# Substitutions in a minibinder against shikimate kinase

The target was shikimate kinase from Planctomycetota.

Target sequence: MSQPATDHGRPTTDRLFLMGYRGTGKSTVARLVAEGLDWEHVDADDEVERVAGKAIRDLFAEQGEPAFRDLEERVVAELALRQKTVVALGGGAVLRPANRECLKQAGPVVWLTAAPDTIAKRLEQDASTASRRPSLTGGSVLEEIVEVLAVREPLYRECATLVVDTEGKSAPQVAAEILSNLTHA

Starting binder sequence: MSLEESIREAGKRVLKFLGGFPENMEKEYEESKDKEKTGEELKKQIIALTYDFFEDYGGTEEEYEQVYELLDMLRSSNFKEILDFFKSLL

All structures and outcomes here came from computational predictions, and none was checked by experiment.

## 1. Y51H

The substitution Y51H, in binder helix 3, was predicted to be helpful relative to the starting design. Tyrosine had rested against target E144, E147 and V148 and hydrogen-bonded to E147. Histidine kept the hydrogen bond and the packing with E144 and V148, but no longer pressed against E147. A smaller polar ring may have fitted this acidic helix more comfortably. The variant became the reference, the best design so far and the base for further substitutions.

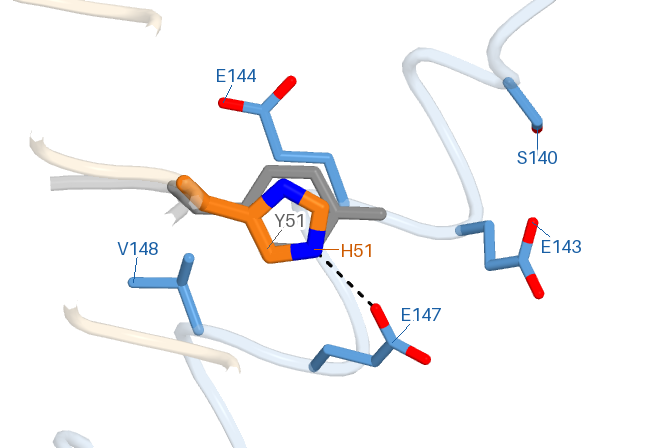
Y51H near target E144, E147 and V148, with the old side chain in gray, the new one in orange and target residues in blue. These views use one predicted model apiece and draw its polar contacts as dashes; the text follows the consensus of the predictions, so the two can differ.

## 2. I47Y

I47Y was predicted to be very harmful. The isoleucine, on helix 3, had lain against target E147, whereas the tyrosine variant could not be placed reliably on the target. The larger ring perhaps lacked room, although there were no dependable contacts to confirm this. The reference kept I47.

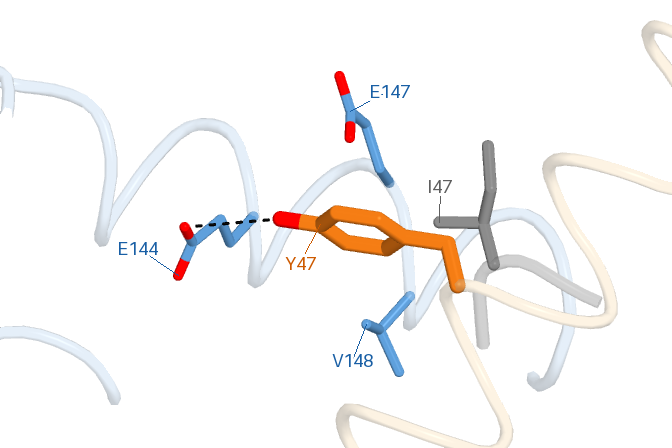
I47Y beside target E144, E147 and V148.

## 3. E61S

In helix 4, E61S was predicted to be harmless, leaving the design about level with the reference. The glutamate had no consistent partner in the reference, and serine only grazed target P134. Elsewhere, binder Y57 gained contact with target A61. Position 61 seemed to contribute little, and the substitution was not carried forward.

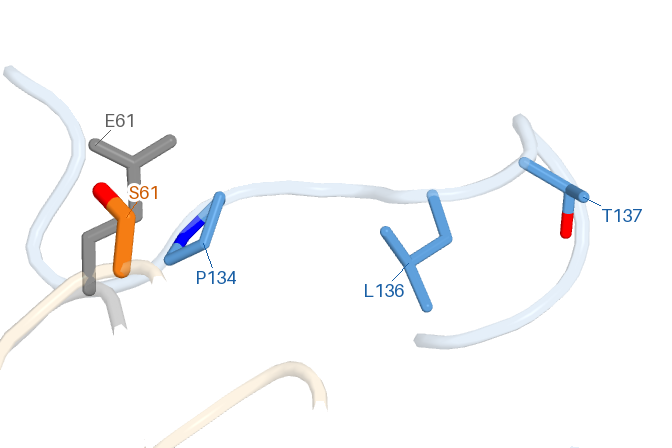
E61S with target P134, L136 and T137.

## 4. F17I/H51Y

Together, F17I/H51Y were predicted to do considerable harm. F17, in binder helix 1, had packed against target F60 and E65 and shared a backbone hydrogen bond with E65. Binder H51 had contacted target E144, E147 and V148. The variant had no trustworthy bound arrangement. Undoing step 1 probably cost something, but the share due to losing the phenylalanine ring could not be separated out. Neither substitution was kept.

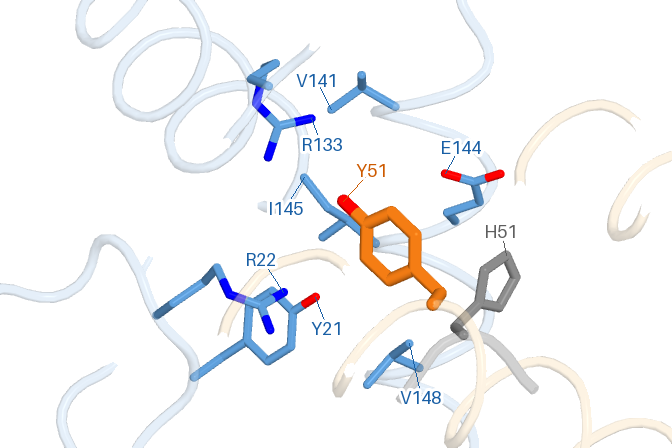
H51Y, one of the pair, with target residues including R22, E144 and V148.

## 5. E55F

The prediction for E55F, in helix 3, was harmful. Glutamate had packed against target R22 and formed a salt bridge with it, despite lying near the like-charged target E144. With phenylalanine, the binder's placement became uncertain. An acid able to reach R22 was plausibly worth more than relief from the nearby repulsion, and E55 stayed.

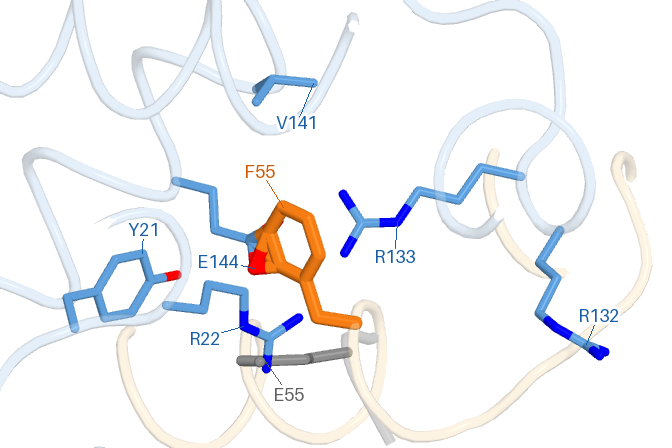
E55F among target Y21, R22, R132 and E144.

## 6. E61I/Y64Q

The helix 4 pair E61I/Y64Q was predicted to be strongly harmful. Binder Y64 had leaned on P134 in a target loop, while E61 had no regular contact, and no convincing complex emerged after the change. Aromatic rings often stack well on proline, making Y64Q a reasonable suspect, but this step did not isolate it. The reference was unchanged.

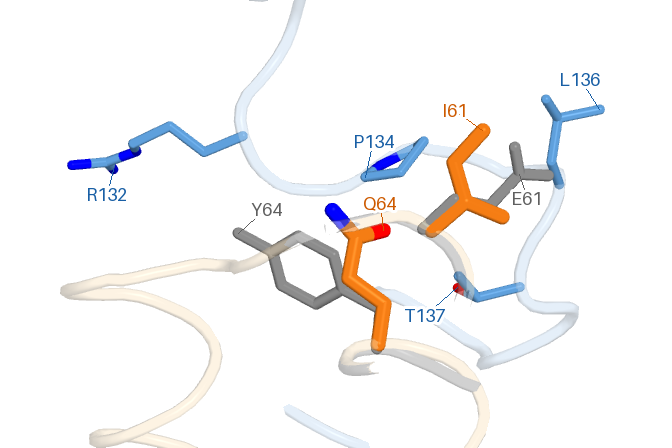
E61I/Y64Q laid onto the earlier design's pose, near target R132, P134 and L136.

## 7. F17R/E55Y

Substantial harm was predicted for F17R/E55Y. The pair removed both the ring that met target F60 and E65 and the acid that paired with target R22. The resulting placement was too uncertain to assign new contacts. Step 5 had already argued against an aromatic residue at binder position 55, though either substitution could have contributed here. Both were dropped.

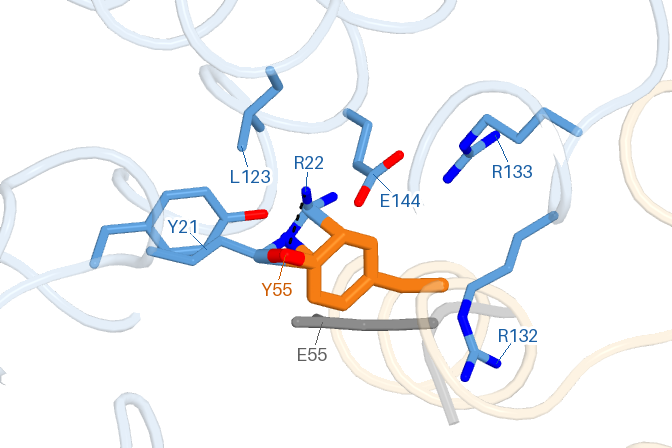
E55Y, one of the pair, with target Y21, R22, R132 and E144.

## 8. G20N/Y68E

G20N/Y68E came out as harmful in the prediction. Position 20, in binder helix 2, had no lasting target contact with either residue. In helix 4, Y68 had brushed target S140, and its replacement lay against target L136 instead. These small shifts did not explain the result, and the reference retained G20 and Y68.

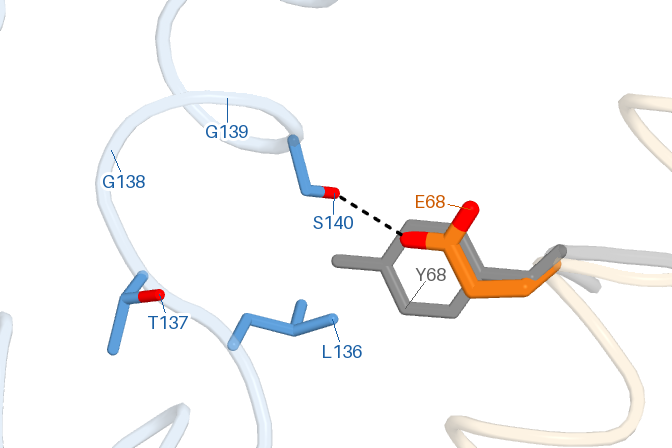
Y68E alongside the target stretch from L136 to S140.

## 9. D56W

D56W, in helix 3, was predicted to help. Aspartate had contacted target F60, while tryptophan covered both I56 and F60. A broad ring probably suited this hydrophobic patch better than a carboxylate, which is costly to shield from water. Binder D52 also gained a salt bridge to target R69. The new reference carried Y51H/D56W.

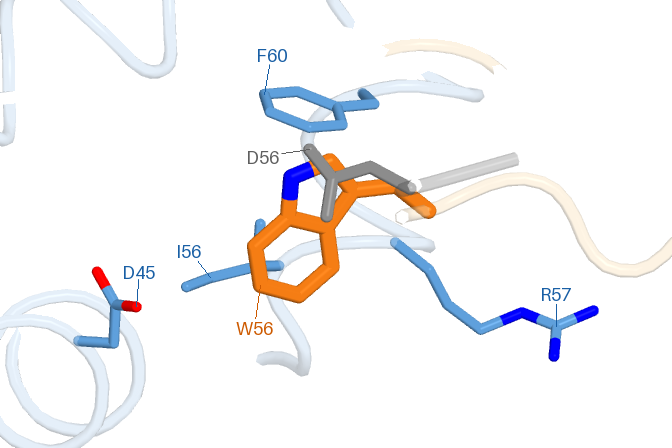
D56W next to target I56, R57 and F60.

## 10. Q45F/I47Y

Q45F/I47Y, both in helix 3, were predicted to be highly harmful. Binder Q45 had only skimmed target V151, and I47 had packed against target E147. The variant had no well-defined position on the target. Because I47Y alone had behaved similarly in step 2, it may have been sufficient here, leaving the effect of Q45F unknown. The pair was set aside.

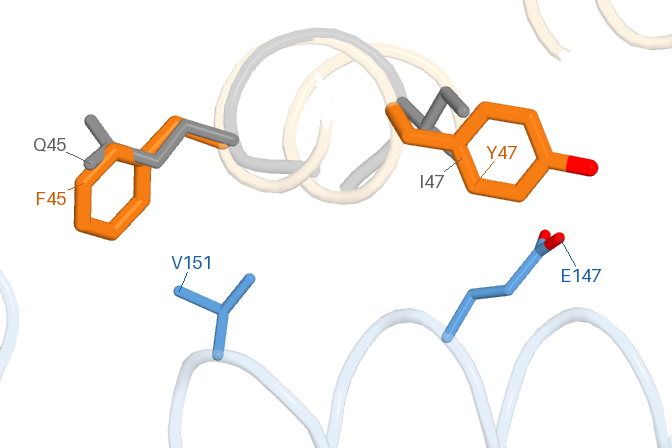
Q45F/I47Y superimposed on the earlier design's pose, with target E147 and V151.

## 11. F17K

F17K was predicted to be harmful. Lysine preserved the backbone hydrogen bond to target E65 and the contact with F60, but packed against target A61 in place of E65. Since the backbone bond survived, the side chain itself appeared to matter, with a flat ring probably filling this site better than a flexible, charged chain. F17 remained in the reference.

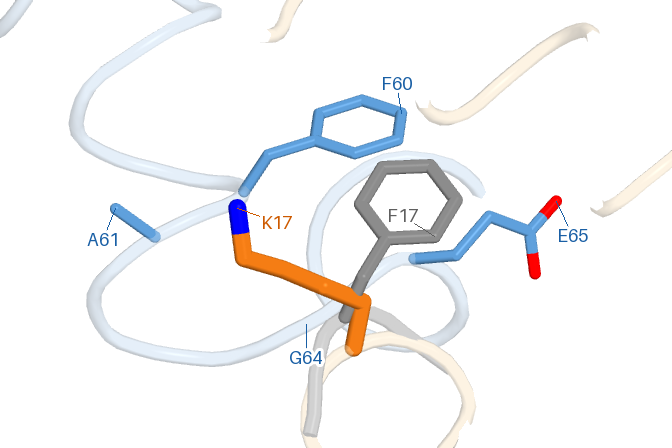
F17K with target F60, A61, G64 and E65.

## 12. L18F/H51Y

Harm was predicted for L18F/H51Y. In helix 1, L18 had lightly touched target E65 and P66, and phenylalanine kept only the faint P66 contact. Tyrosine at position 51 again packed against target E147 while keeping the hydrogen bond, and binder Y68 lost its packing with target S140. The outcome agreed with the earlier preference for histidine, although L18F could also have played a part. Neither was adopted.

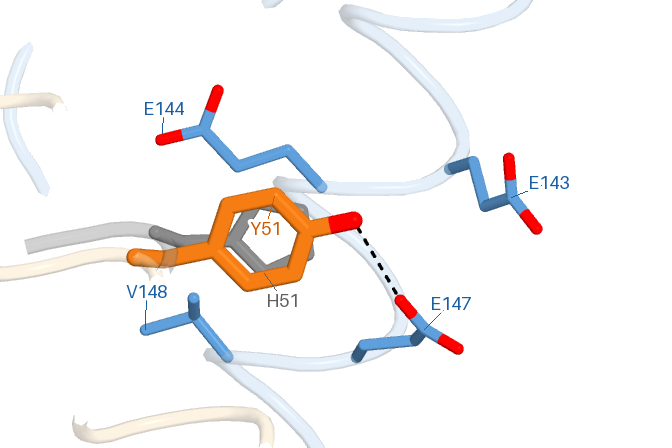
H51Y, one of the pair, beside target E143, E144, E147 and V148.

## 13. F21I/K44A

F21I/K44A was predicted to be a helpful combination. In helix 2, F21 had lacked a stable partner, whereas isoleucine settled against target P66. Position 44, in helix 3, barely reached target V151 as either lysine or alanine. Binder L49 gained packing with target E65, and the bridge from binder D52 to target R69 disappeared. The added nonpolar contact offered a plausible explanation, but neither substitution was tested alone. Both joined the reference.

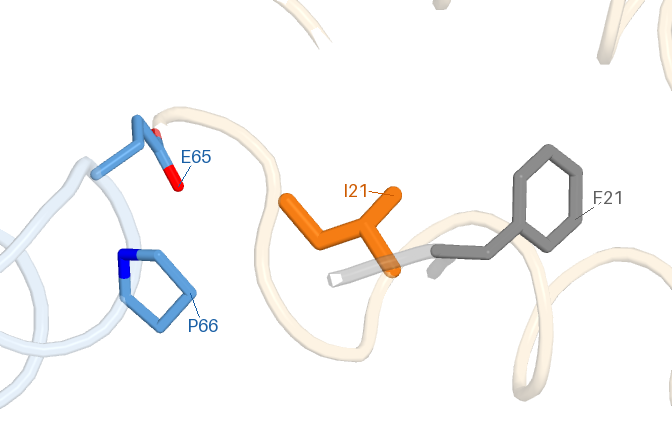
F21I near target E65 and P66, with the old binder laid onto the new pose.

## 14. A48N/W56E

The helix 3 substitutions A48N/W56E were predicted to be severely harmful. Asparagine retained alanine's packing with target V148 and V151 and added hydrogen bonds to R152 and the V148 backbone. Glutamate at position 56 still met target F60, but lost tryptophan's packing with I56 and the backbone hydrogen bond to R57. Binder D52 regained its bridge to target R69 while approaching the like-charged E65, and binder Y64 lost contact with target R133.

New hydrogen bonds thus did not guarantee a better design. Uncovering the hydrophobic patch, crowding a polar group against the valines, or both may have outweighed them. The reference kept A48 and W56.

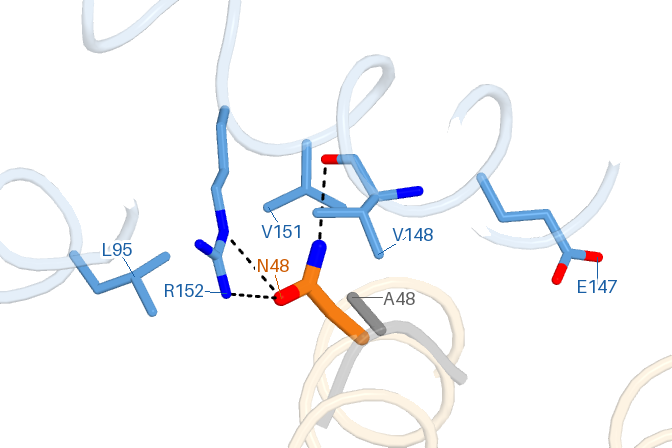
A48N among target E147, V148, V151 and R152.

## 15. L18Y/E55D

L18Y/E55D was predicted to have a harmful effect. Where leucine had grazed target P66, tyrosine lay against F60 and E65. Binder F17 shifted its packing from target E65 to A61, while binder I21 and L49 lost their respective contacts with target P66 and E65. Aspartate at position 55 kept the reference's salt bridges to target R22 and R132 and stayed near E144, but no longer packed against R22. The tyrosine may have displaced its neighbours, or the shorter acid may have fitted less well. The pair was not retained.

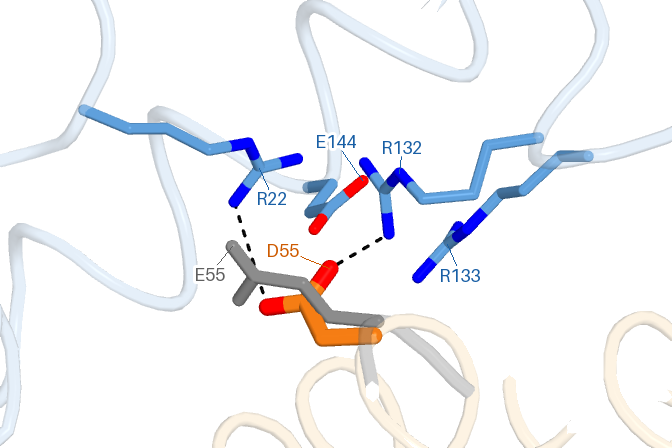
E55D with target R22, R132, R133 and E144.

## 16. F54L/Y57F

The prediction for F54L/Y57F, both in helix 3, was helpful. F54 had made glancing contact with target R133, and leucine had no consistent partner. Binder Y57 had rested on target A61, whereas phenylalanine reached target R57 and F60 as well. Binder W56 gained packing with target R57, and binder Y64 with target L136. Removing the hydroxyl may have let the ring settle further onto the patch, although F54L could have contributed. Both substitutions entered the reference.

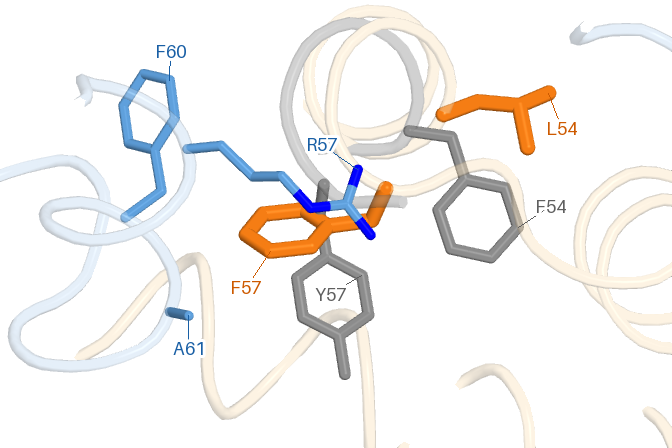
F54L/Y57F with target R57, F60 and A61.

## 17. D52A

D52A was predicted to be very harmful. This helix 3 aspartate had formed a salt bridge with target R152, while alanine made no sustained contact. Binder F57 also came away from target R57 and F60, and binder E55 no longer sat near the like-charged target E144. The bridge therefore seemed to help position the helix as well as pair charges. D52 was kept.

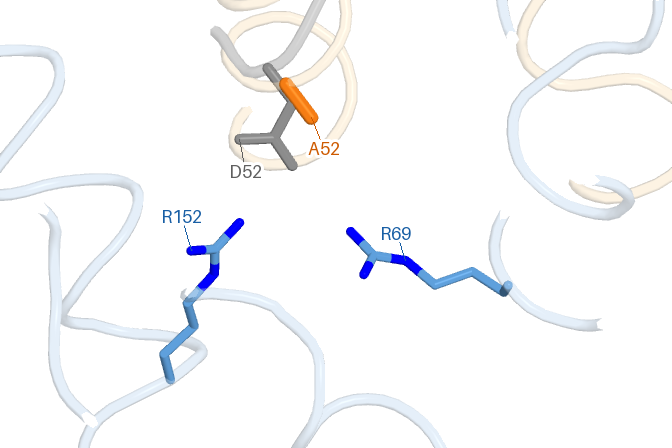
D52A near target R69 and R152.

## 18. F57L/R75E

Marked harm was predicted for F57L/R75E. Binder F57 had covered target R57, F60 and A61, and R75 in helix 4 had formed salt bridges with target E143 and E147. The variant gave no reliable complex. Placing an acid opposite those glutamates probably introduced repulsion, and leucine may have covered less surface than the ring, but the effects were not separated. The reference stood.

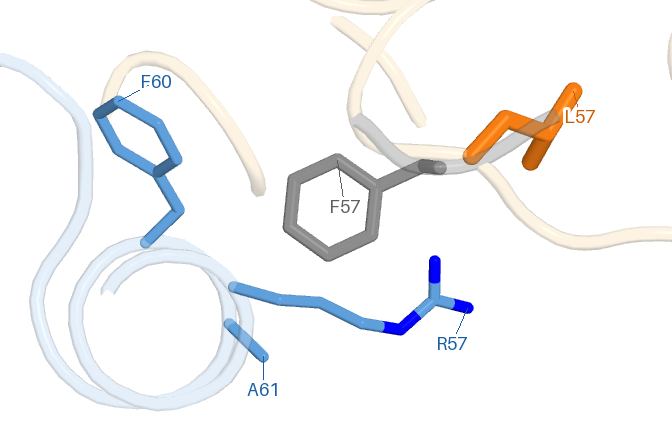
F57L laid onto the earlier design's pose, beside target R57, F60 and A61.

## The best design

The best design overall carried F21I/K44A/Y51H/F54L/D56W/Y57F. It was predicted to be far better than the start, and its interface was modelled with confidence.

Final binder sequence: MSLEESIREAGKRVLKFLGGIPENMEKEYEESKDKEKTGEELKAQIIALTHDFLEWFGGTEEEYEQVYELLDMLRSSNFKEILDFFKSLL

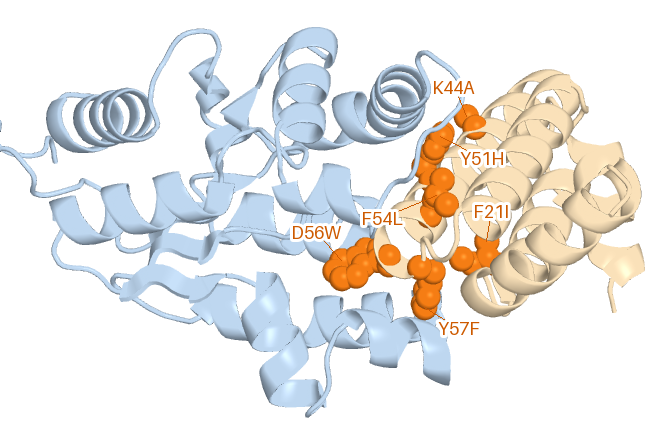
The whole final complex, with the target in pale blue, the binder in pale orange and side chains that differ from the start as orange spheres.

## What this target wants from a binder

The predictions favored aromatic, largely nonpolar side chains around target I56, F60 and A61, supplied by binder F17, W56 and F57. Beside them, the aliphatic binder residues I21 and L49 met target P66 and E65. Single substitutions supported F17 and W56, while the evidence for I21 and F57 came from pairs.

Along the target helix from E144 to V151, the preferred binder residues were modest in size: isoleucine at 47, alanine at 48 and a hydrogen-bonding histidine at 51. Complementary charges surrounded them, with binder D52 facing target R152, binder E55 facing target R22, and binder R75 facing target E143 and E147. The rings of binder Y64 and Y68 covered the target loop around P134 and L136, though neither they nor R75 were varied alone.

On the binder, the predictions argued most directly against tyrosine at 47 or 51, lysine at 17, aspartate at 56, and removal of the acid at 52 or 55. Paired substitutions also cast doubt on aromatic residues at 18, asparagine at 48, a shorter acid at 55, loss of the rings at 57, 64 or 68, and charge reversal at 75.